Engineer: The target is ClpS from Rhizobium, an adaptor protein that hands substrates to the Clp protease; the sequence may cover just one domain. The binder is a nanobody, numbered straight along its chain rather than by an antibody scheme. The two starting sequences follow.
Target: MAENDVVLAPRVKTTPKVEKPKLYKVLLFNDDYTPREFVVMVLKYVFRADGSSAEKIMLTAHMKGSSVVAVYTKDIAETKVKEAMDLAKEAGFPLMFTAEPEE
Starting nanobody: QVQLVESGGGLVQAGGSLRLSCAASGFTLGIVDTWWYRQAPGKEREWVAAIQGNSGSTWYADSVKGRFTISRDNAKNTVYLQMNSLKPEDTAVYYCNVDKPVGRYVYENYWGQGTQVTVSA

Predicted complex (target, then binder):
């Protein structure tokens, strides 16, 4: 057991960049079956949007096909998407969220 | 320091027209979405129209589609709501609203003070 903490930064003695966690955006997609109030409820409870923000996110998805809900690190984004989609499945709605790399 | 000032409201007969303005200071409207809302007495505030930052794409609530037109003049940092074929049901205080970016996907929400529109039969 001999390999640990070997870091080779070519030609640079200091770390030349600040490493930031890779961020994922959560997208909400429009559908014609999920009630507006349910969408707003999910946005408020799972994603902690306030009431006016939740309504705008829902309206944006309606108008543009999709809307950015929030940005998180990968693990958090995937967890939040699962929570939201589990609520929708339990309620019988086809509500769809995804988590995608921001870049 | 961000300020939104609505103007152009007033009393008008049904079938008439008004143009509302939302002038912004301390912030550039052309890079964010600008929203018009209205609130009638005893009712919840409701969305009316929106104009997308940069592209200028526009959207309308079904109740106003075909009668209202939202537009933006970037040189004046002002968004307009042209309201034609007004009905008594359009009577409300009209508000403009923006979300100013203050960080990565972090926004501060701003409302104007509103401008009263009254449509008489």
């Amino acid at each position: 057991m001999a390999e640990n903490d070997v870091v080779l930064a070519p030609r640079v003695k200091t770390t030349p960049k600040v490493e930031k966690p890779k961020l994922y955006k959560v997208l909400l997609f429009n559908d014609d079956y999920t009630p507006r109030e349910f969408v707003v409820m999910v946005l408020k409870y799972v994603f902690r949007a306030d009431g006016s923000s939740a309504e705008k996110i829902m309206l944006t998805a309606h108008m543009k096909g999709s809307s950015v809900v929030a940005v998180y690190t990968k693990d958090i984004a995937e967890t939040k998407v699962k929570e939201a989609m589990d609520l929708a499945k339990e309620a019988g709605f086809p509500l769809m969220f995804t988590a995608e790399p921001e870049e | 320091q961000v300020q939104l000032v609505e103007s152009g409201g007033g009393l008008v007969q049904a079938g008439g027209s008004l143009r509302l303005s939302c002038a912004a200071s301390g912030f550039t409207l052309g890079i964010v979405d600008t929203w018009w809302y209205r609130q009638a007495p005893g009712k919840e505030r409701e969305w009316v129209a929106a104009i997308q930052g940069n592209s200028g794409s526009t959207w309308y609530a079904d109740s106003v589609k075909g009668r209202f037109t939202i537009s933006r003049d970037n040189a004046k940092n002002t968004v307009y709501l042209q309201m034609n074929s007004l009905k008594p049901e359009d009577t409300a205080v009209y508000y403009c609203n923006v979300d100013k970016p203050v960080g990565r996907y972090v926004y501060e929400n701003y409302w104007g003070q509103g401008t009263q529109v009254t449509v008489s039969a």
Where does the nanobody sit?

Analyst: On a helix face of the target lined by K56, L59, M63 and K64, with nearby strand residues V68 and V71 and, near the chain end, E102. So the site mixes positive charge, a greasy strip and an acidic spot. In the starting nanobody, D33 in CDR1 forms a salt bridge with target K64, while W35 (CDR1) and W47 (framework) cover L59 and M63. In CDR3, N97 and D99 engage K56, and R104 pairs with E102. No laboratory measurement stands behind any of this: the structures and the binding outcomes are both computed.

Engineer: Start with Q52E/G56S/Y105D. Binder Q52, in CDR2, lies against target K64; G56, also CDR2, has no steady contact; Y105, in CDR3, covers V68, V71 and E102. Tell me whether this mutant affects how the binder binds the target.

Analyst: It seems to: predicted binding improves, so all three mutations carry forward. E52 keeps its place against K64 and adds a salt bridge, a likely contributor because opposite charges attract. S56 still touches nothing steadily. D105 gives up the two valines and sits near E102, a like charge that should not help by itself. R104 trades its salt bridge with E102 for a hydrogen bond to that residue's backbone. The three mutations came together, so none can claim the gain.

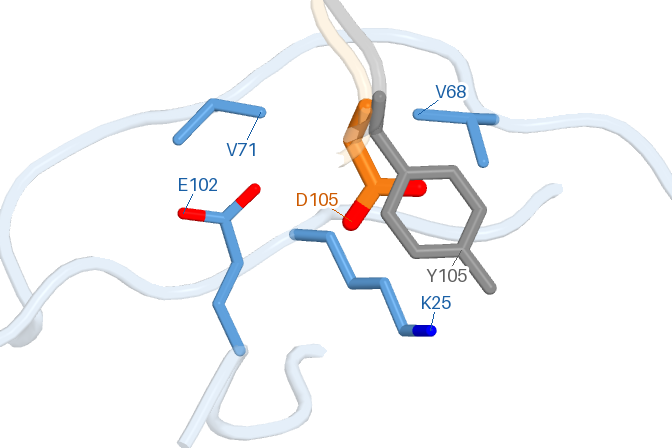
Close-up of Y105D with the old binder laid onto the new pose, near target K25, V68, V71 and E102; old side chain gray, new one orange, target residues blue. Only one of the repeated predictions is pictured each time, with dashes for its possible hydrogen bonds; the description keeps to bonds found in a majority of the models.

Engineer: Next, D33P/W35F/D105T on that incumbent. D33 holds K64 by a salt bridge, W35 spreads over K56, L59 and M63, and D105 rests against E102. Is it expected to be affinity-enhancing or affinity-reducing?

Analyst: Expected to be reducing, and by a wide margin; the incumbent stays. The model finds no reliable placement for this mutant, so there are no new contacts to read. One plausible reason is that proline has no charge to offer K64. The smaller F35 and the uncharged T105 changed at the same time, so the blame can't be divided.

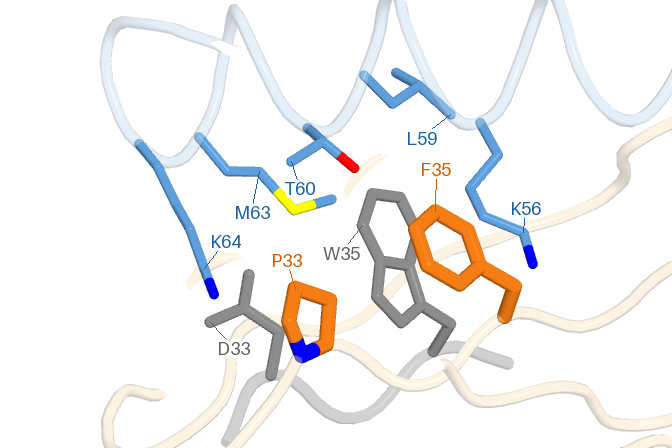
Close-up of W35F and D33P near target K56, L59, T60, M63 and K64.

Engineer: Then D33P/D105N/N109G. D33 and D105 have the roles just described, and N109, late in CDR3, only grazes K56. Would that tighten or loosen the grip on the target?

Analyst: Loosen it, and heavily, by the prediction. The incumbent stays. Again no trustworthy pose emerges. The lost negative charge at 33 is a reasonable suspect, since K64 is left without that partner, but N105 and G109 could also matter.

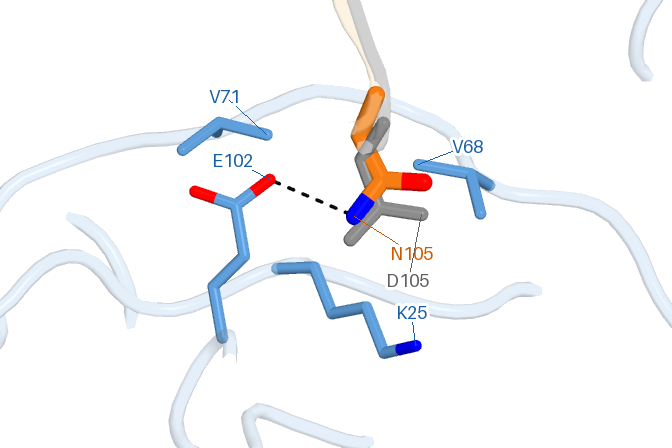
Close-up of D105N near target K25, V68, V71 and E102.

Engineer: Now S57K/R104L/V106R. S57 in CDR2 and V106 in CDR3 have no steady contact. R104 lies on E102 and hydrogen-bonds to its backbone. Tell me whether this mutant affects how the binder binds.

Analyst: It seems to: binding is predicted to improve, and K57, L104 and R106 join the incumbent. L104 still rests on E102, while R106 now forms a salt bridge with it. The likely benefit is that the positive charge facing E102 is kept, at 106 instead of 104, and a leucine packs beside it. K57 shows no steady contact, and its share of the gain is unknown.

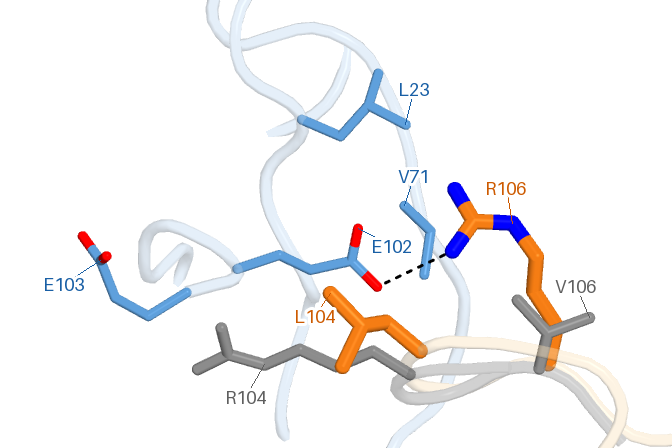
Close-up of R104L and V106R near target L23, V71, E102 and E103.

Engineer: What about N97D/D99E/L104R? In CDR3, N97 hydrogen-bonds to K56, D99 forms a salt bridge with K56, and L104 packs against E102. Is the mutant expected to be affinity-enhancing or affinity-reducing?

Analyst: Expected to be reducing, strongly, so the incumbent is unchanged. Yet on paper the contacts look healthy. D97 and E99 both form salt bridges with K56, N109 gains a hydrogen bond to it, and R104 still lies on E102. These contacts don't explain the drop. It is a useful warning that a longer list of polar contacts need not mean a better predicted binder.

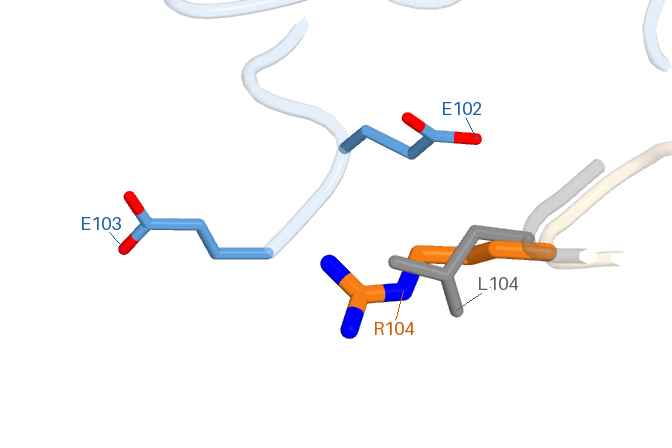
Close-up of L104R near target E102 and E103.

Engineer: Try D99W/L104F/R106N. D99 pairs with K56, L104 packs on E102, and R106 forms the salt bridge with E102. Would it tighten or loosen the grip?

Analyst: Loosen it, by a large predicted margin. The incumbent holds, and the mutant has no dependable pose. The simplest inference is lost charge: W99 can't form a salt bridge with K56, nor can N106 with E102. F104 changed too, so its own effect is hidden.

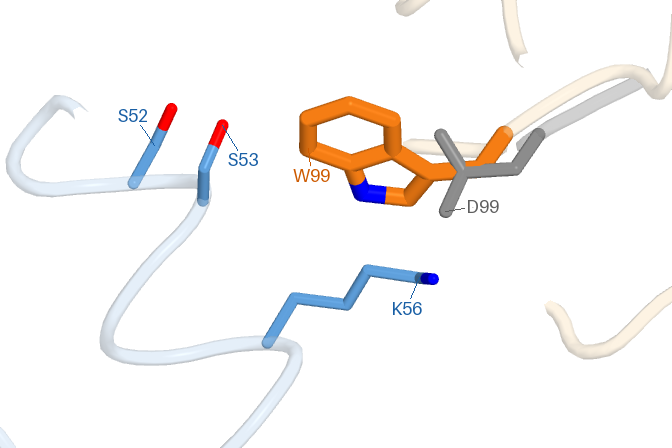
Close-up of D99W near target S52, S53 and K56.

Engineer: Then D33Y/W35L/E52Q. D33 and E52 both form salt bridges with K64, and W35 covers K56, L59 and M63. Tell me whether that affects binding.

Analyst: It seems to: predicted binding weakens greatly, and the incumbent remains. The model can't place this mutant with confidence. Both acids facing K64 are gone at once, which probably hurts, and L35 offers less surface than tryptophan. Which change matters most is not resolved.

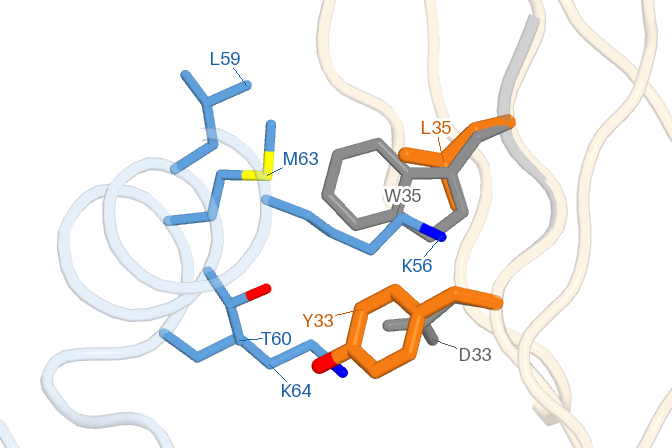
Close-up of W35L and D33Y, with the mutant laid onto the earlier design's pose, near target K56, L59, T60, M63 and K64.

Engineer: A milder-looking set: D33E/D99T/L104V. The old residues are the K64 salt bridge, the K56 salt bridge and the packing on E102. Is it expected to be enhancing or reducing?

Analyst: Expected to be reducing, and again severely. The incumbent stays, with no reliable pose for the mutant. E33 keeps the charge but is longer than aspartate, T99 loses the charge that pairs with K56, and V104 is smaller than leucine. The lost charge at 99 is the plainest suspect, though not an isolated one.

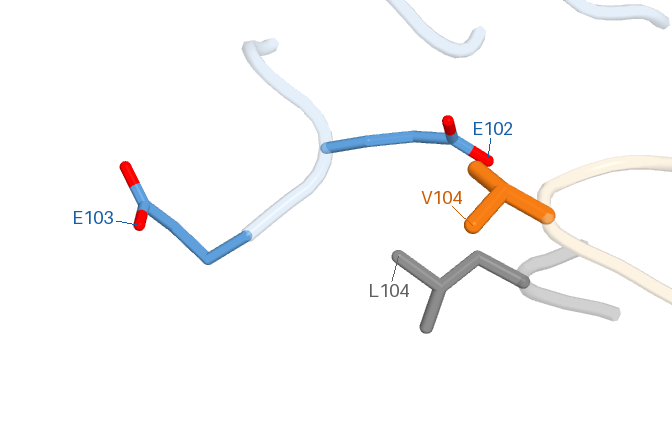
Close-up of L104V, with the mutant laid onto the earlier design's pose, near target E102 and E103.

Engineer: Next, W35L/D99E/D105Y. W35 and D99 do what they did before. D105 now lies against both K25 and E102, still with a like charge close to E102. Would this mutant tighten or loosen the grip on the target?

Analyst: Loosen it, with a large predicted loss; the incumbent stays. This time there is a pose, but it shifts. L35 only brushes L59, Y105 moves onto V68 and V71, and the R106 salt bridge with E102 disappears. E99 keeps its salt bridge with K56, and W59 picks up contacts with M63 and K64. The likely cost is the broad tryptophan surface and the E102 salt bridge, which the new contacts don't repay.

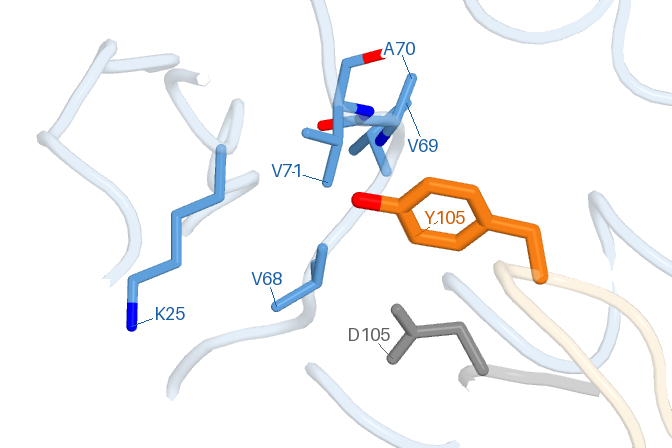
Close-up of D105Y, with the old binder laid onto the new pose, near target K25, V68, V69, A70 and V71.

Engineer: Now W59V/D105Y/R106W. W59 in CDR2 packs on M63, D105 lies by K25 and E102, and R106 pairs with E102. Tell me whether it affects how the binder binds.

Analyst: It seems to: binding is predicted to weaken greatly. The incumbent is kept, and no firm pose appears. W106 can't replace arginine's positive charge opposite E102, which is a likely part of the problem. V59 and Y105 can't be judged separately here.

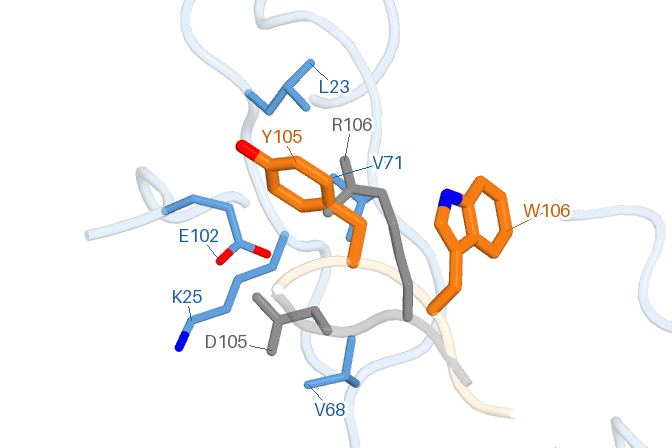
Close-up of D105Y and R106W near target L23, K25, V68, V71 and E102.

Engineer: And D99L/D105Y/R106G? That alters the K56 salt bridge, the residue by K25 and E102, and the E102 salt bridge. Expected to be affinity-enhancing or affinity-reducing?

Analyst: Expected to be reducing, by a wide margin, and the incumbent stands. The model gives no settled pose. L99 and G106 are both uncharged, so two salt bridges lose their binder half; that is the probable reason, with Y105 as a further unknown.

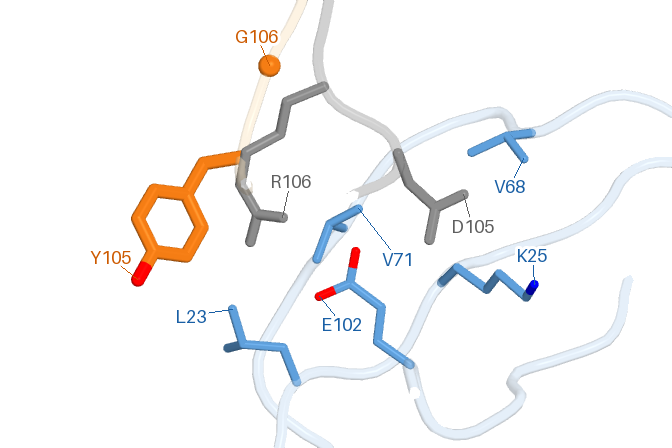
Close-up of D105Y and R106G, with the mutant laid onto the earlier design's pose, near target L23, K25, V68, V71 and E102.

Engineer: Consider E52R/L104Y/R106E. E52 forms a salt bridge with K64, L104 packs on E102, and R106 pairs with E102. Would the mutant tighten or loosen the grip?

Analyst: Loosen it, heavily, by the prediction. The incumbent stays, and the mutant's placement is uncertain. Two charges are reversed: R52 would face the positive K64, and E106 the negative E102. Repulsion at both spots is a fair inference. Y104 adds bulk, with an effect that can't be separated.

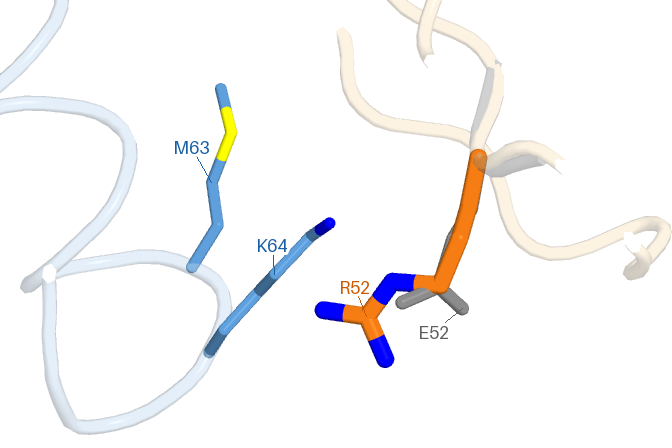
Close-up of E52R, with the mutant laid onto the earlier design's pose, near target M63 and K64.

Engineer: Then E52K/D105G/R106V, which touches the K64 salt bridge, the residue by K25 and E102, and the E102 salt bridge. Tell me whether this affects binding.

Analyst: It seems to: a large predicted weakening, so nothing carries forward. There is no confident placement. K52 puts like charge toward K64, and V106 removes the partner of E102, so unfavorable charge is the likely theme. G105 also strips away a side chain, and the three effects remain tangled.

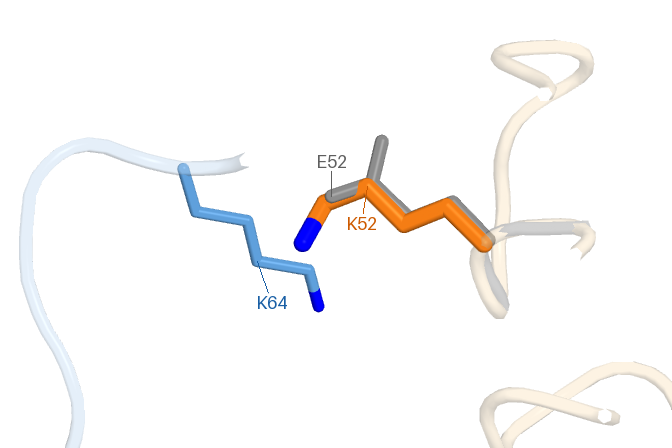
Close-up of E52K, with the mutant laid onto the earlier design's pose, near target K64.

Engineer: What if the arginine moves one place along: L104H/D105R/R106N? L104 packs on E102, D105 sits by K25 and E102, and R106 holds E102. Is that expected to be enhancing or reducing?

Analyst: Expected to be reducing, and strongly. The incumbent stays. R105 does form a salt bridge with E102 and packs on V71, and W59 gains contact with K64. But H104 hardly meets E102, and N106 has no steady contact. The salt bridge has moved rather than vanished, so the contacts explain only part of the loss; weaker packing at 104 may contribute.

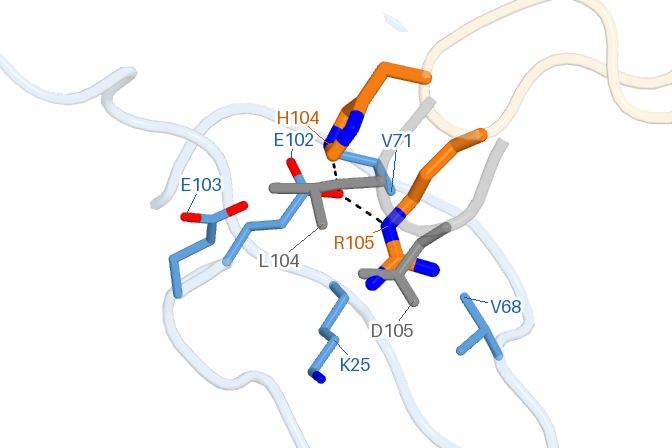
Close-up of D105R and L104H near target K25, V68, V71, E102 and E103.

Engineer: A single mutation now: W59I. W59 packs on M63. Would it tighten or loosen the grip on the target?

Analyst: Tighten it, according to the prediction, and I59 enters the incumbent. The pose shifts. I59 reaches L59, H62 and M63, D33 now also packs on M63 and K64, and E52 touches M63. W47 loses its contact with M63. Since nothing else changed, the gain belongs to this mutation. A smaller greasy side chain probably lets the binder settle better against this strip of the helix.

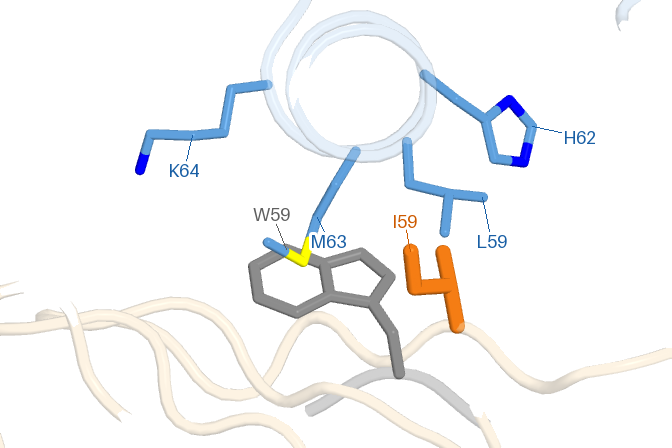
Close-up of W59I near target L59, H62, M63 and K64.

Engineer: On that incumbent, E52L/L104S/D105G. E52 packs on M63 and K64 and forms a salt bridge with K64, L104 packs on E102, and D105 lies by K25, V68 and E102. Tell me whether it affects how the binder binds.

Analyst: It seems to: predicted binding weakens greatly, and the incumbent remains. L52 still covers M63 and K64 but can't form the salt bridge. S104 stays on E102, and G105 scarcely reaches V68. The pose shifts too: D33 no longer packs on M63 and K64, and I59 leaves L59. Losing a charge at 52 and side-chain surface at 105 fits the result, without showing which counts more.

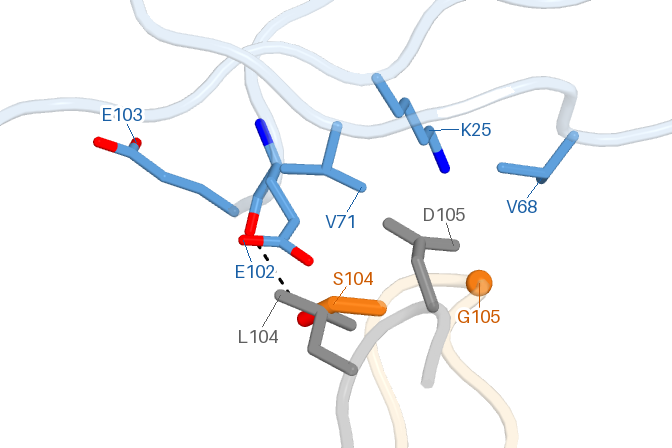
Close-up of D105G and L104S near target K25, V68, V71, E102 and E103.

Engineer: Next, K57Y/N97W/D105K. K57 now packs on M63 and hydrogen-bonds to its backbone, N97 hydrogen-bonds to K56, and D105 is by K25, V68 and E102. Expected to be affinity-enhancing or affinity-reducing?

Analyst: Expected to be reducing, by a large margin. The incumbent stays, and no reliable pose is found. W97 is far bulkier than asparagine and can't copy its side chain's hydrogen bonding, while K105 brings positive charge near K25. Either could hurt, and Y57 is a third possibility.

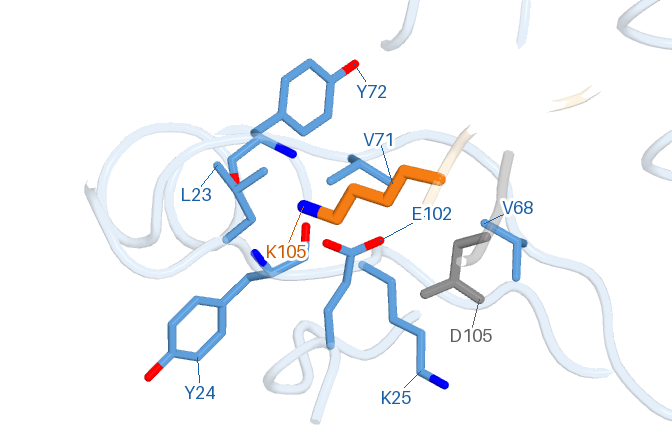
Close-up of D105K, with the mutant laid onto the earlier design's pose, near target L23, Y24, K25, V68, V71, Y72 and E102.

Engineer: Another single one: D33V. D33 packs on M63 and K64 and forms a salt bridge with K64. Would V33 tighten or loosen the grip?

Analyst: Loosen it, with a large predicted loss, so D33 stays in the incumbent. Even alone, this mutation leaves the model without a dependable pose. Valine is greasy enough for M63 but has no charge for K64, and that missing salt bridge is the likely reason.

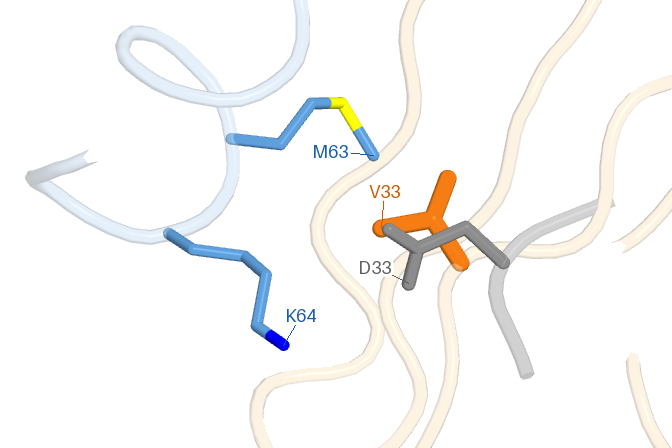
Close-up of D33V near target M63 and K64.

Engineer: And I31S/E52D/T58A? I31 in CDR1 and T58 in CDR2 have no steady contact, while E52 packs on M63 and K64 with a salt bridge to K64. Tell me whether this mutant affects binding.

Analyst: It seems to: binding is predicted to improve, and S31, D52 and A58 carry forward. D52 keeps the salt bridge with K64 and still touches M63. S31 and A58 make no steady contact. Meanwhile W35 loses M63, and K57 loses its hydrogen bond to that residue's backbone. The contacts therefore don't account for the gain, and no single mutation can be credited.

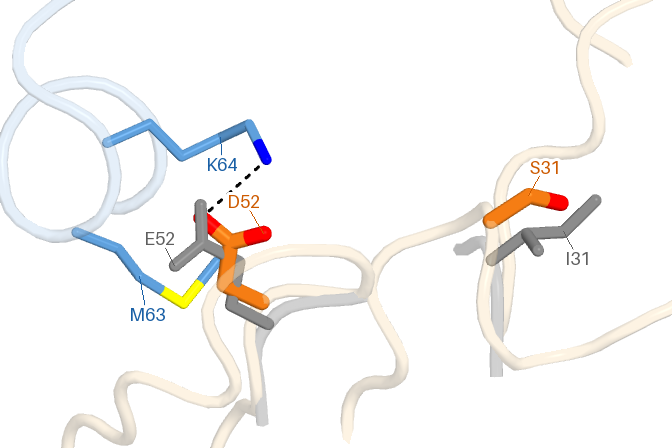
Close-up of E52D and I31S near target M63 and K64.

Engineer: Which design is best overall, then?

Analyst: That last mutant. It is predicted to bind far better than the starting nanobody, with a confident modelled interface. Relative to the start it carries I31S, Q52D, G56S, S57K, T58A, W59I, R104L, Y105D and V106R.
Final nanobody: QVQLVESGGGLVQAGGSLRLSCAASGFTLGSVDTWWYRQAPGKEREWVAAIDGNSSKAIYADSVKGRFTISRDNAKNTVYLQMNSLKPEDTAVYYCNVDKPVGLDRYENYWGQGTQVTVSA

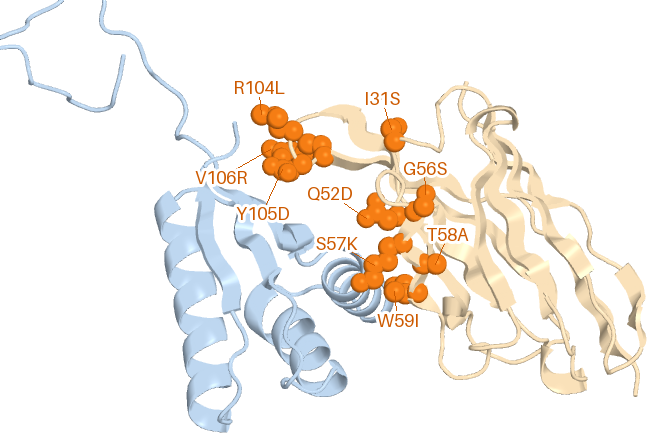
The whole final complex, with the target pale blue, the binder pale orange, and the side chains that differ from the start shown as orange spheres.

Engineer: What does this target want from a binder?

Analyst: The predictions favor matching three neighborhoods.

First, the lysines. Target K64 favors acids at binder positions 33 and 52. D33 has the firmest support, because D33V failed alone in the predictions. At 52, aspartate and glutamate both appear in improved designs, while glutamine, leucine, lysine and arginine appear in much weaker ones, always with other mutations. Target K56 is served by N97 and D99. Every replacement tried there came in a losing group, even D99E, which kept its salt bridge.

Second, the greasy strip of L59, H62 and M63. It favors isoleucine at 59, the one gain here credited to a single mutation. Keep a broad aromatic at 35: phenylalanine and leucine both came in losing groups, though never alone.

Third, E102. It favors arginine at 106 with leucine packing at 104. Avoid an acid at 106, and be wary of uncharged residues there. D105 is less clear: it sits near K25 but also near the like-charged E102, yet every replacement tried was in a losing group.

Positions 31, 56 and 58 make no steady contact, so their value is unresolved. Above all, the predictions favor keeping charges complementary and the helix strip well covered, rather than just adding contacts.